# Substitutions in a minibinder against a DUF892 family protein

The target is a DUF892 family protein from Mucilaginibacter, or possibly one domain of it.

Target sequence: MKKKIPGTVHPHPTQWAPDKLTIFFTEHLNRIYCTRAHLAERMLEVVDNDNFKDLQQAIKDTINETEEQIARMDGVYALLEKRYSFENCTSVVAMLEDDFTAIQQQSNDEQLRDMSIILYLQDIEQIEKNSIQLLQLVANSHHQIGTFLHEHLNRIFNKRTLYNFIRAKYI

The starting design is a helical minibinder of 65 residues.

Starting sequence: MKWLLKFMARRVVKKILEKDPDIPPELFKEYIEMAQEAFKEYLEELGGEGTLDEFYEYALEIIES

In silico complex, binder last:
């Protein structure tokens, strides 16, 4: 039996089957979604805390930016006909939870709080960059995936409001 | 994970409000219960005991805020 028309999902007997590539792509998309979700929820927990009052507006702006990015990713999942899953995000969550715990422990020391926030934001950014860069390497060998990433995913991450606000305090 | 339960609950509340912005409170709660049931197996795998109840309580908190 011959396989169907080009562009249709189909099993391959011995190589990187399209279903394995889709799983790999989806798993890295899930990692990025996980870091966005974690940032949104954890910033919501501190936005009205008196120890973060000096940062409150920057935190609100970051929540809004992050929710917009999550909404764009929801569109990506819809186009792929996939749902997010955090089943393979255990290590990412553990690191970000440790980072957030440090923020809370230092919340009454403005300078140490600020440095702890910077670490949290930098770790998130690095995790997201790593997944995007990996997906771009795969995309270089798969034209349709490369086009998809360019049109829908690479535009997500342009804003660093809280990071820039804190960094400006310390030049 | 409490942060993840809050995230999921917030997404459910948002989806309900997007489809019916004027939803009456009792029907709102009914839709949350439907989502709770639809996610039952996943929620129990995430956090074990009481995860379903925590999801519902977080959804109520989000509605009331």
């Amino acid at each position: 039996m011959k396989k169907k028309i080009p562009g249709t999902v189909h099993p391959h007997p011995t190589q990187w089957a399209p279903d394995k590539l889709t799983i790999f792509f989806t798993e890295h998309l899930n990692r990025i979604y996980c870091t966005r979700a974690h940032l949104a929820e954890r910033m919501l927990e501190v936005v009205d805390n008196d120890n973060f009052k000096d940062l409150q507006q920057a935190i609100k702006d970051t929540i809004n930016e992050t929710e917009e990015q999550i909404a764009r990713m929801d569109g990506v999942y819809a186009l792929l006909e996939k749902r997010y899953s955090f089943e393979n995000c255990t290590s990412v969550v553990a690191m970000l939870e440790d980072d957030f715990t440090a923020i809370q422990q230092q919340s009454n020391d403005e300078q140490l709080r600020d440095m702890s926030i910077i670490l949290y934001l930098q770790d998130i950014e690095q995790i997201e960059k790593n997944s995007i860069q990996l997906l771009q390497l795969v995309a270089n060998s798969h034209h349709q995936i490369g086009t998809f990433l360019h049109e829908h995913l690479n535009r997500i991450f342009n804003k660093r409001t809280l990071y820039n606000f804190i960094r400006a305090k310390y030049i | 994970m409490k942060w993840l339960l809050k995230f999921m609950a917030r997404r459910v509340v948002k989806k309900i409000l997007e489809k019916d912005p004027d939803i009456p409170p009792e029907l709102f709660k009914e839709y949350i219960e439907m989502a709770q049931e639809a996610f039952k197996e996943y929620l129990e795998e995430l956090g074990g005991e009481g995860t379903l109840d925590e999801f519902y309580e977080y959804a109520l908190e989000i509605i009331e805020s």

The target's site combines helical residues, including Tyr33, Ala37, Glu41, Ile70 and Asp74, with a loop running from Arg83 to Glu87. The binder initially meets it through its first helix. All structures and binding effects here, however plausible, are computed rather than measured.

Each round makes substitutions in the incumbent, the best binder so far, and compares the variant with it.

## Round 1

Problem: Summarise the binding consequence of Lys6His with Phe7Lys.

Solution: Predicted binding is greatly reduced. Binder Lys6 only grazes target Glu41, but Phe7 rests against target Tyr33, Ala37, Glu41 and Ile70. The variant has no reliable placement, plausibly because a charged lysine suits that largely nonpolar patch poorly. The starting design stays.

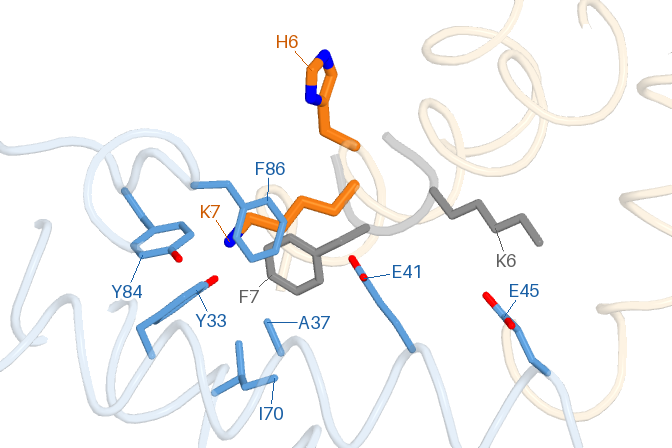
Phe7Lys and Lys6His near Tyr33, Ala37, Glu41 and Ile70, with old side chains gray, new ones orange and target residues blue. Dashes in these pictures mark polar contacts in a single prediction; a bond that most other predictions lack is treated as absent in the text.

## Round 2

Problem: Does Lys6Glu with Tyr42Glu represent an improvement in binding?

Solution: No, a large predicted regression. Glu6 brings a negative charge close to target Glu41, a likely source of repulsion, while Glu42 gives up the tyrosine's faint touch on target Ser85 and Phe86. The binder shifts, and its Trp3 leaves target Glu41.

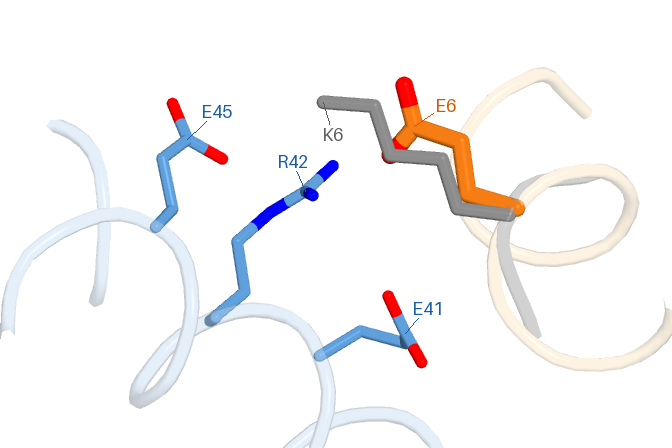
Lys6Glu beside target Glu41, Arg42 and Glu45.

## Round 3

Problem: Would Phe28Ala with Ile63Tyr be a step backward?

Solution: Yes, modelled binding worsens. Neither position, in the second and third helices, holds a steady target contact before or after. New contacts elsewhere with the target loop do not explain the decline; poorer packing within the binder is one possibility.

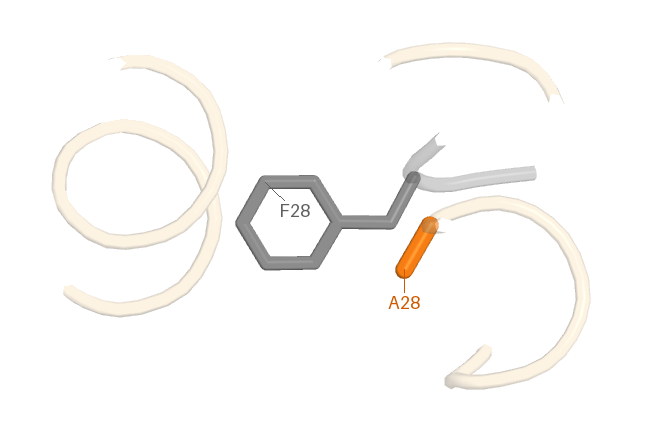
Phe28Ala, with the old binder laid onto the new pose and no target residue near enough to draw.

## Round 4

Problem: Does Leu4Met with Arg11Lys enhance binding?

Solution: No, it reduces predicted binding. Met4 keeps the leucine's contact with target Phe86. Lys11 preserves the salt bridge to target Asp74, adding a hydrogen bond to Tyr33 and contact with Tyr84. Binder Trp3 loses target Phe86, which may matter, but the contacts give no clear explanation.

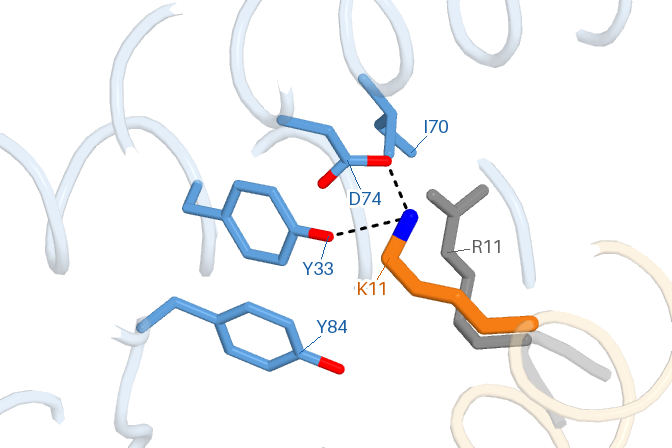
Arg11Lys among target Tyr33, Ile70, Asp74 and Tyr84.

## Round 5

Problem: Predict the outcome of Leu4Ala with Lys6Thr on complex formation.

Solution: Complex formation is predicted to be strongly disfavoured. Ala4 still meets target Phe86, and Thr6 settles against target Glu41. However, the binder moves and its Trp3 loses that glutamate. The shorter side chains may seat the first helix differently.

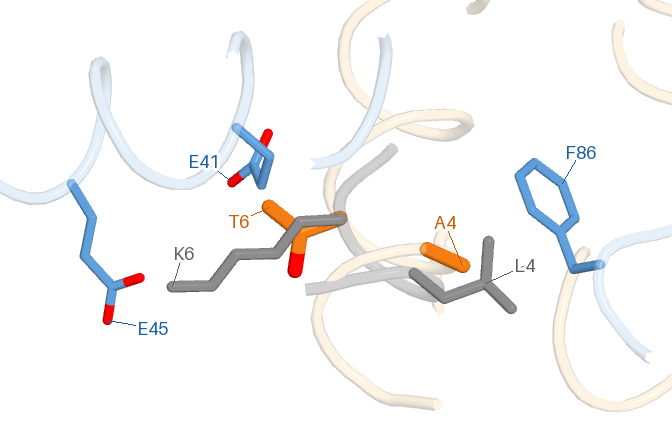
Leu4Ala and Lys6Thr with target Glu41, Glu45 and Phe86.

## Round 6

Problem: Summarise the binding consequence of Phe7Tyr with Met8Phe.

Solution: Computed binding is greatly reduced, and no trustworthy arrangement emerges. Tyrosine adds a hydroxyl to the ring lying against target Ala37 and Ile70, while phenylalanine replaces a flexible methionine that brushes target Tyr84. Either could crowd the interface.

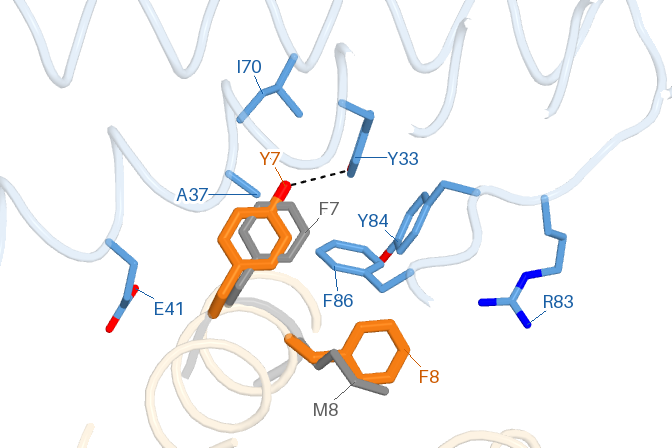
Phe7Tyr and Met8Phe near target Tyr33, Ala37, Ile70 and Tyr84.

## Round 7

Problem: Does Phe39Asp with Tyr42Met represent an improvement in binding?

Solution: Yes, a predicted improvement. In the second helix, Phe39 has no steady target partner, whereas Asp39 forms a salt bridge with target Arg83. Met42 trades the tyrosine's marginal contacts for packing against target Tyr84. Either or both may help by engaging the loop. This variant becomes the incumbent.

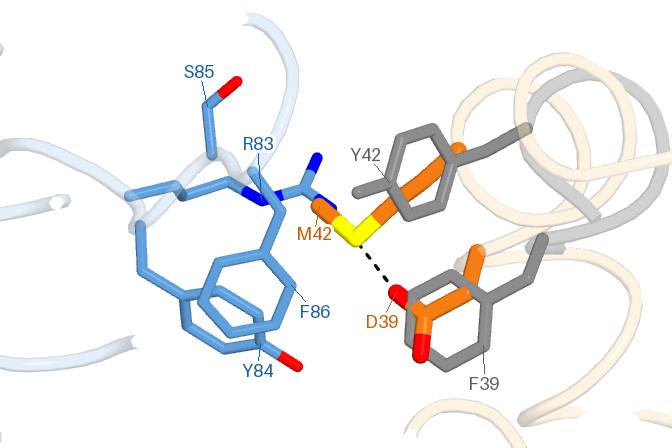
Tyr42Met and Phe39Asp beside the target loop from Arg83 to Phe86.

## Round 8

Problem: Would Arg10Ile with Arg11Asn be a step backward?

Solution: Yes, predicted binding worsens sharply. In the incumbent, Arg10 pairs with target Glu41 and leans on Leu44, while Arg11 pairs with target Asp74 and hydrogen-bonds to Tyr33. Neutral replacements cannot form those salt bridges, which may be why the variant has no dependable placement.

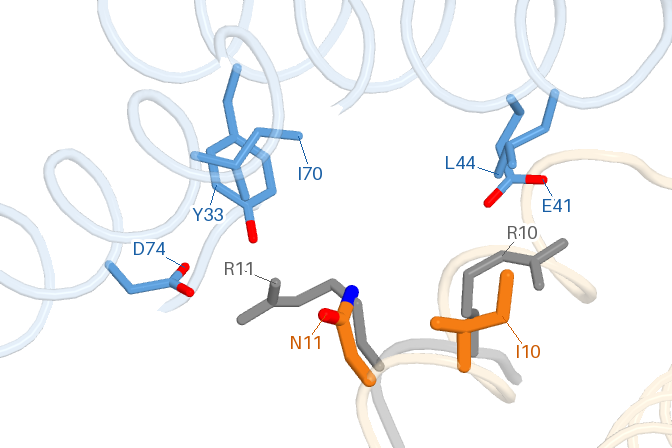
Arg11Asn and Arg10Ile, laid onto the earlier design's pose, near target Tyr33, Glu41, Leu44 and Asp74.

## Round 9

Problem: Does Lys6Arg with Arg10Leu enhance binding?

Solution: No, it greatly reduces modelled binding. Arg6 gains a salt bridge to target Glu41, but Leu10 loses one and only skims target Glu41 and Leu44. A positive charge one helical turn away apparently cannot stand in for Arg10.

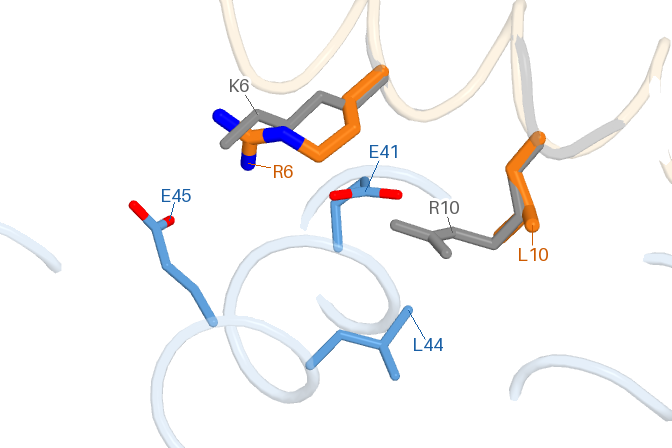
Arg10Leu and Lys6Arg facing target Glu41, Leu44 and Glu45.

## Round 10

Problem: Predict the outcome of Met8Asp with Arg11Leu on complex formation.

Solution: Complex formation is predicted to be strongly disfavoured, with the binder's position unresolved. Leucine can reproduce neither of the arginine's bonds to target Tyr33 and Asp74. Aspartate also introduces charge where methionine brushes target Tyr84, so either substitution could be responsible.

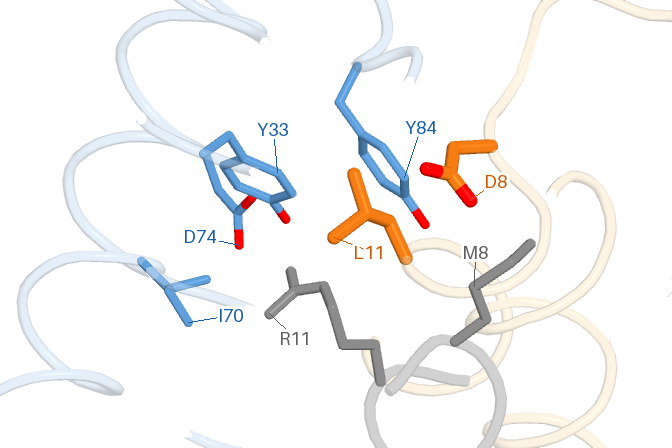
Arg11Leu and Met8Asp, laid onto the earlier design's pose, near target Tyr33, Asp74 and Tyr84.

## Round 11

Problem: Summarise the binding consequence of Leu4Trp with Asp39Pro.

Solution: Predicted binding is essentially unaltered. Trp4 keeps contact with target Phe86, while Pro39 forfeits the salt bridge to target Arg83. Either that bridge is dispensable or gains elsewhere offset it, such as binder Lys6 pairing with target Glu45. The incumbent stays.

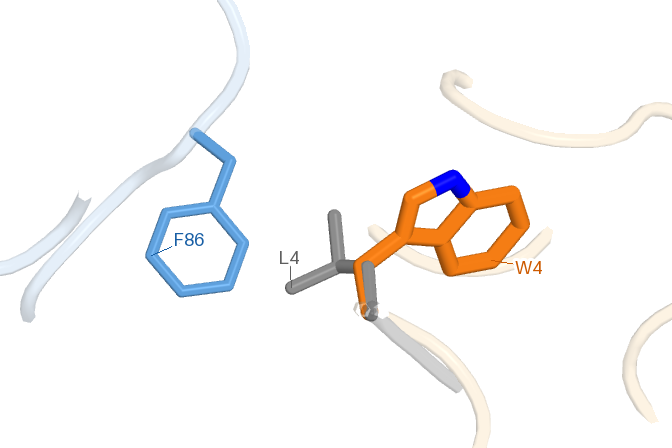
Leu4Trp beside target Phe86.

## Round 12

Problem: Does Lys6Arg with Phe7Ile represent an improvement in binding?

Solution: No, a large predicted regression, with no credible docked structure. Arginine keeps the charge near target Glu41. Isoleucine is nonpolar but branched, and probably cannot reproduce the flat ring's fit against target Tyr33, Ala37 and Ile70. The arginine may also contribute.

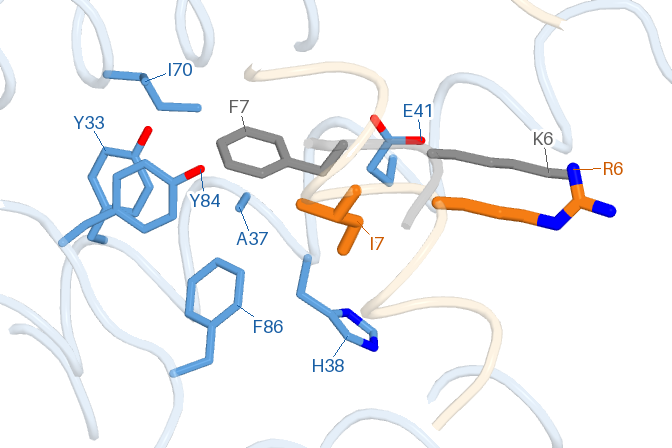
Phe7Ile and Lys6Arg near target Tyr33, Ala37, Glu41 and Ile70.

## Round 13

Problem: Would Met8Ile with Arg10Tyr be a step backward?

Solution: Yes, computed binding worsens greatly, and the placement becomes uncertain. Tyrosine lacks the charge that pairs with target Glu41, consistent with the earlier losses at binder position 10. Isoleucine's branching near target Tyr84 could add to the cost.

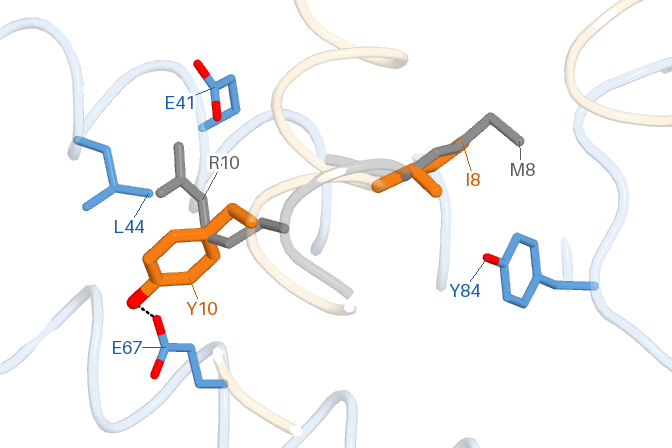
Arg10Tyr and Met8Ile near target Glu41, Leu44, Glu67 and Tyr84.

## Round 14

Problem: Does Ile32Leu with Gly50Leu enhance binding?

Solution: No, it reduces predicted binding. Neither position steadily touches the target in either design, so contacts do not account for this. Glycine allows backbone shapes that leucine resists, and its loss from the third helix might disturb the fold.

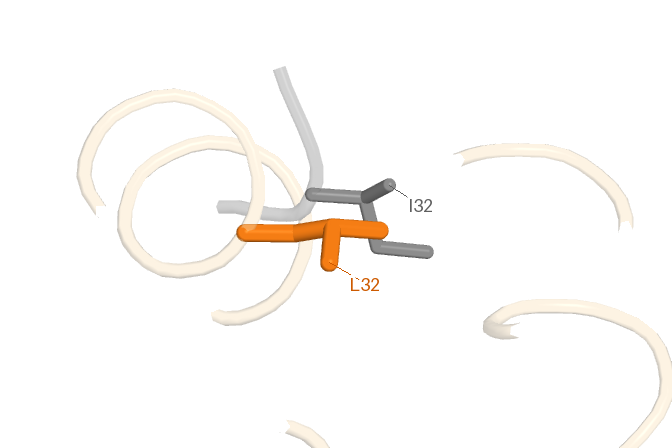
Ile32Leu, with no target residue close enough to draw.

## Round 15

Problem: Predict the outcome of Leu4Glu with Asp53Lys on complex formation.

Solution: Complex formation is predicted to be favoured. Glu4 still lies against target Phe86, and position 53, in the third helix, remains without a steady target contact. The gains appear elsewhere: binder Lys6 and Lys14 pair with target Glu45 and Glu67 respectively, and binder Phe7 reaches target Tyr84. The effect seems indirect and cannot be assigned to either substitution. This variant becomes the incumbent.

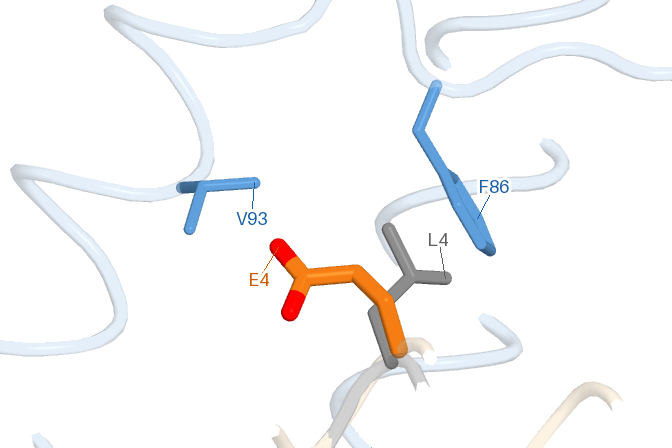
Leu4Glu near target Phe86 and Val93.

## Round 16

Problem: Summarise the binding consequence of Trp3Leu with Met42Ser.

Solution: Modelled binding is greatly reduced. Binder Trp3 spreads across target Cys34, Ala37, His38, Glu41, Arg42, Phe86 and Val93, whereas the smaller leucine retains only His38 and Glu41. Ser42 abandons target Tyr84, and bonds elsewhere to target Asp74 and Arg83 disappear. Lost packing is the likely cause.

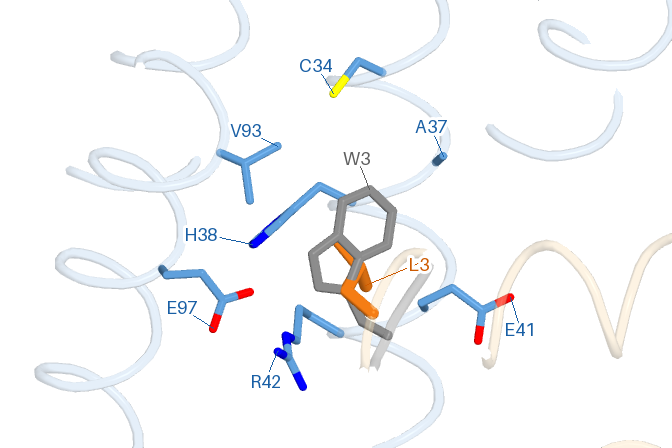
Trp3Leu among target Cys34, Ala37, His38, Glu41, Arg42 and Val93.

## Round 17

Problem: Does Phe7Trp with Arg10Leu represent an improvement in binding?

Solution: No, a large predicted regression. Trp7 hydrogen-bonds to target Tyr33 and reaches Ala40, but loses Glu41 and Phe86. Leu10 gives up salt bridges to target Glu41 and Glu67. Since Arg10Leu also features in the decline of round 9, the tryptophan's own effect is unclear.

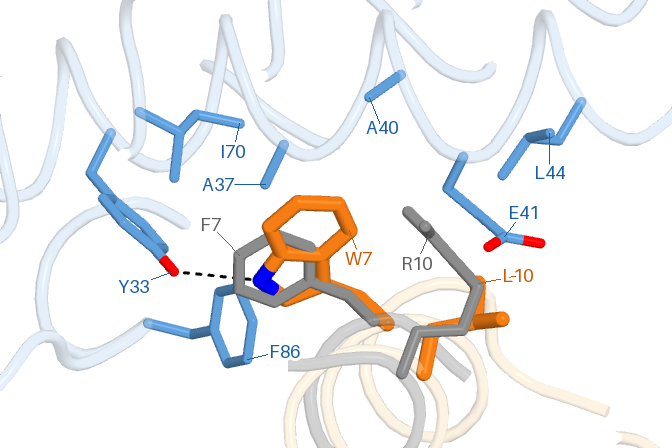
Phe7Trp and Arg10Leu with target Tyr33, Ala40, Glu41, Leu44 and Phe86.

## Round 18

Problem: Would Arg11Lys with Lys15Asn be a step backward?

Solution: No, the prediction is more like standing still. Lys11 reproduces the arginine's contacts with target Tyr33, Asp74 and Tyr84. Asn15 drops the salt bridge from Lys15 to that same aspartate, suggesting that position 11 is partner enough. The incumbent stays.

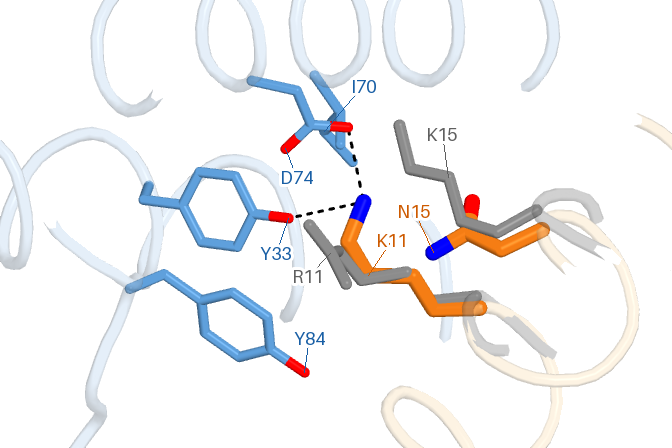
Arg11Lys and Lys15Asn near target Tyr33, Asp74 and Tyr84.

## Round 19

Problem: Does Lys15Leu with Ala38Lys enhance binding?

Solution: No, predicted binding is about the same. Leu15 loses the bridge to target Asp74, again at little apparent cost. In the second helix, Ala38 makes a backbone hydrogen bond to target Arg83; Lys38 instead lies against that arginine, where packing may offset the repulsion of like charges. The incumbent stays.

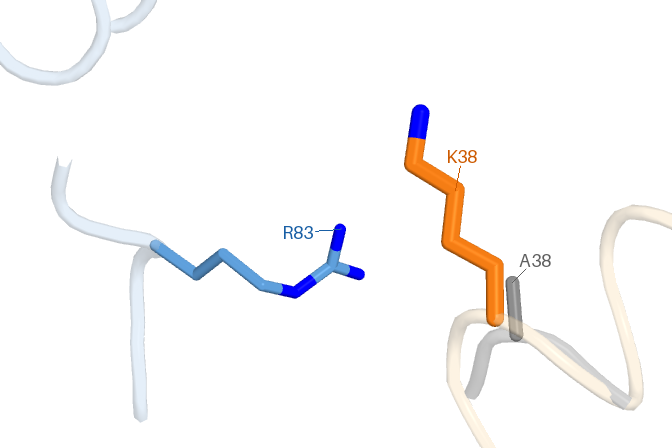
Ala38Lys beside target Arg83.

## The resulting design

The best design is the round 15 variant, carrying Leu4Glu, Phe39Asp, Tyr42Met and Asp53Lys. It is predicted to bind far better than the starting design, with a confidently modelled interface.

Final sequence: MKWELKFMARRVVKKILEKDPDIPPELFKEYIEMAQEADKEMLEELGGEGTLKEFYEYALEIIES

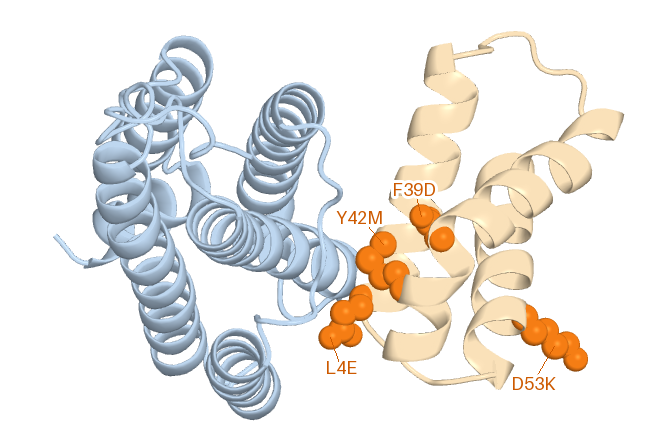
The whole final complex, with the target pale blue, the binder pale orange and side chains that differ from the start as orange spheres.

## What this target wants

Substitutions come in pairs throughout, so preferences at single positions are inferences. The predictions favour a first helix that combines aromatic packing with positive charge. Binder Trp3 supplies a broad ring against target Cys34, Ala37, His38 and Val93, and Phe7 covers target Tyr33, Ala37 and Ile70. Arg10 serves target Glu41 and Glu67, while position 11 appears to need arginine or lysine for target Asp74 and Tyr33.

The predictions also favour keeping binder Lys6 and Met8, since every variant altering either fares much worse, and Met42 against target Tyr84. Binder Asp39 complements target Arg83, though that bridge may be optional. Position 15 seems tolerant, and position 4 can accommodate glutamate or tryptophan.

They weigh against shrinking Trp3, replacing Phe7, neutralising position 10 or 11, and placing an acid at position 6 beside target Glu41. Substitutions away from the interface also call for care, as they too can lower predicted binding.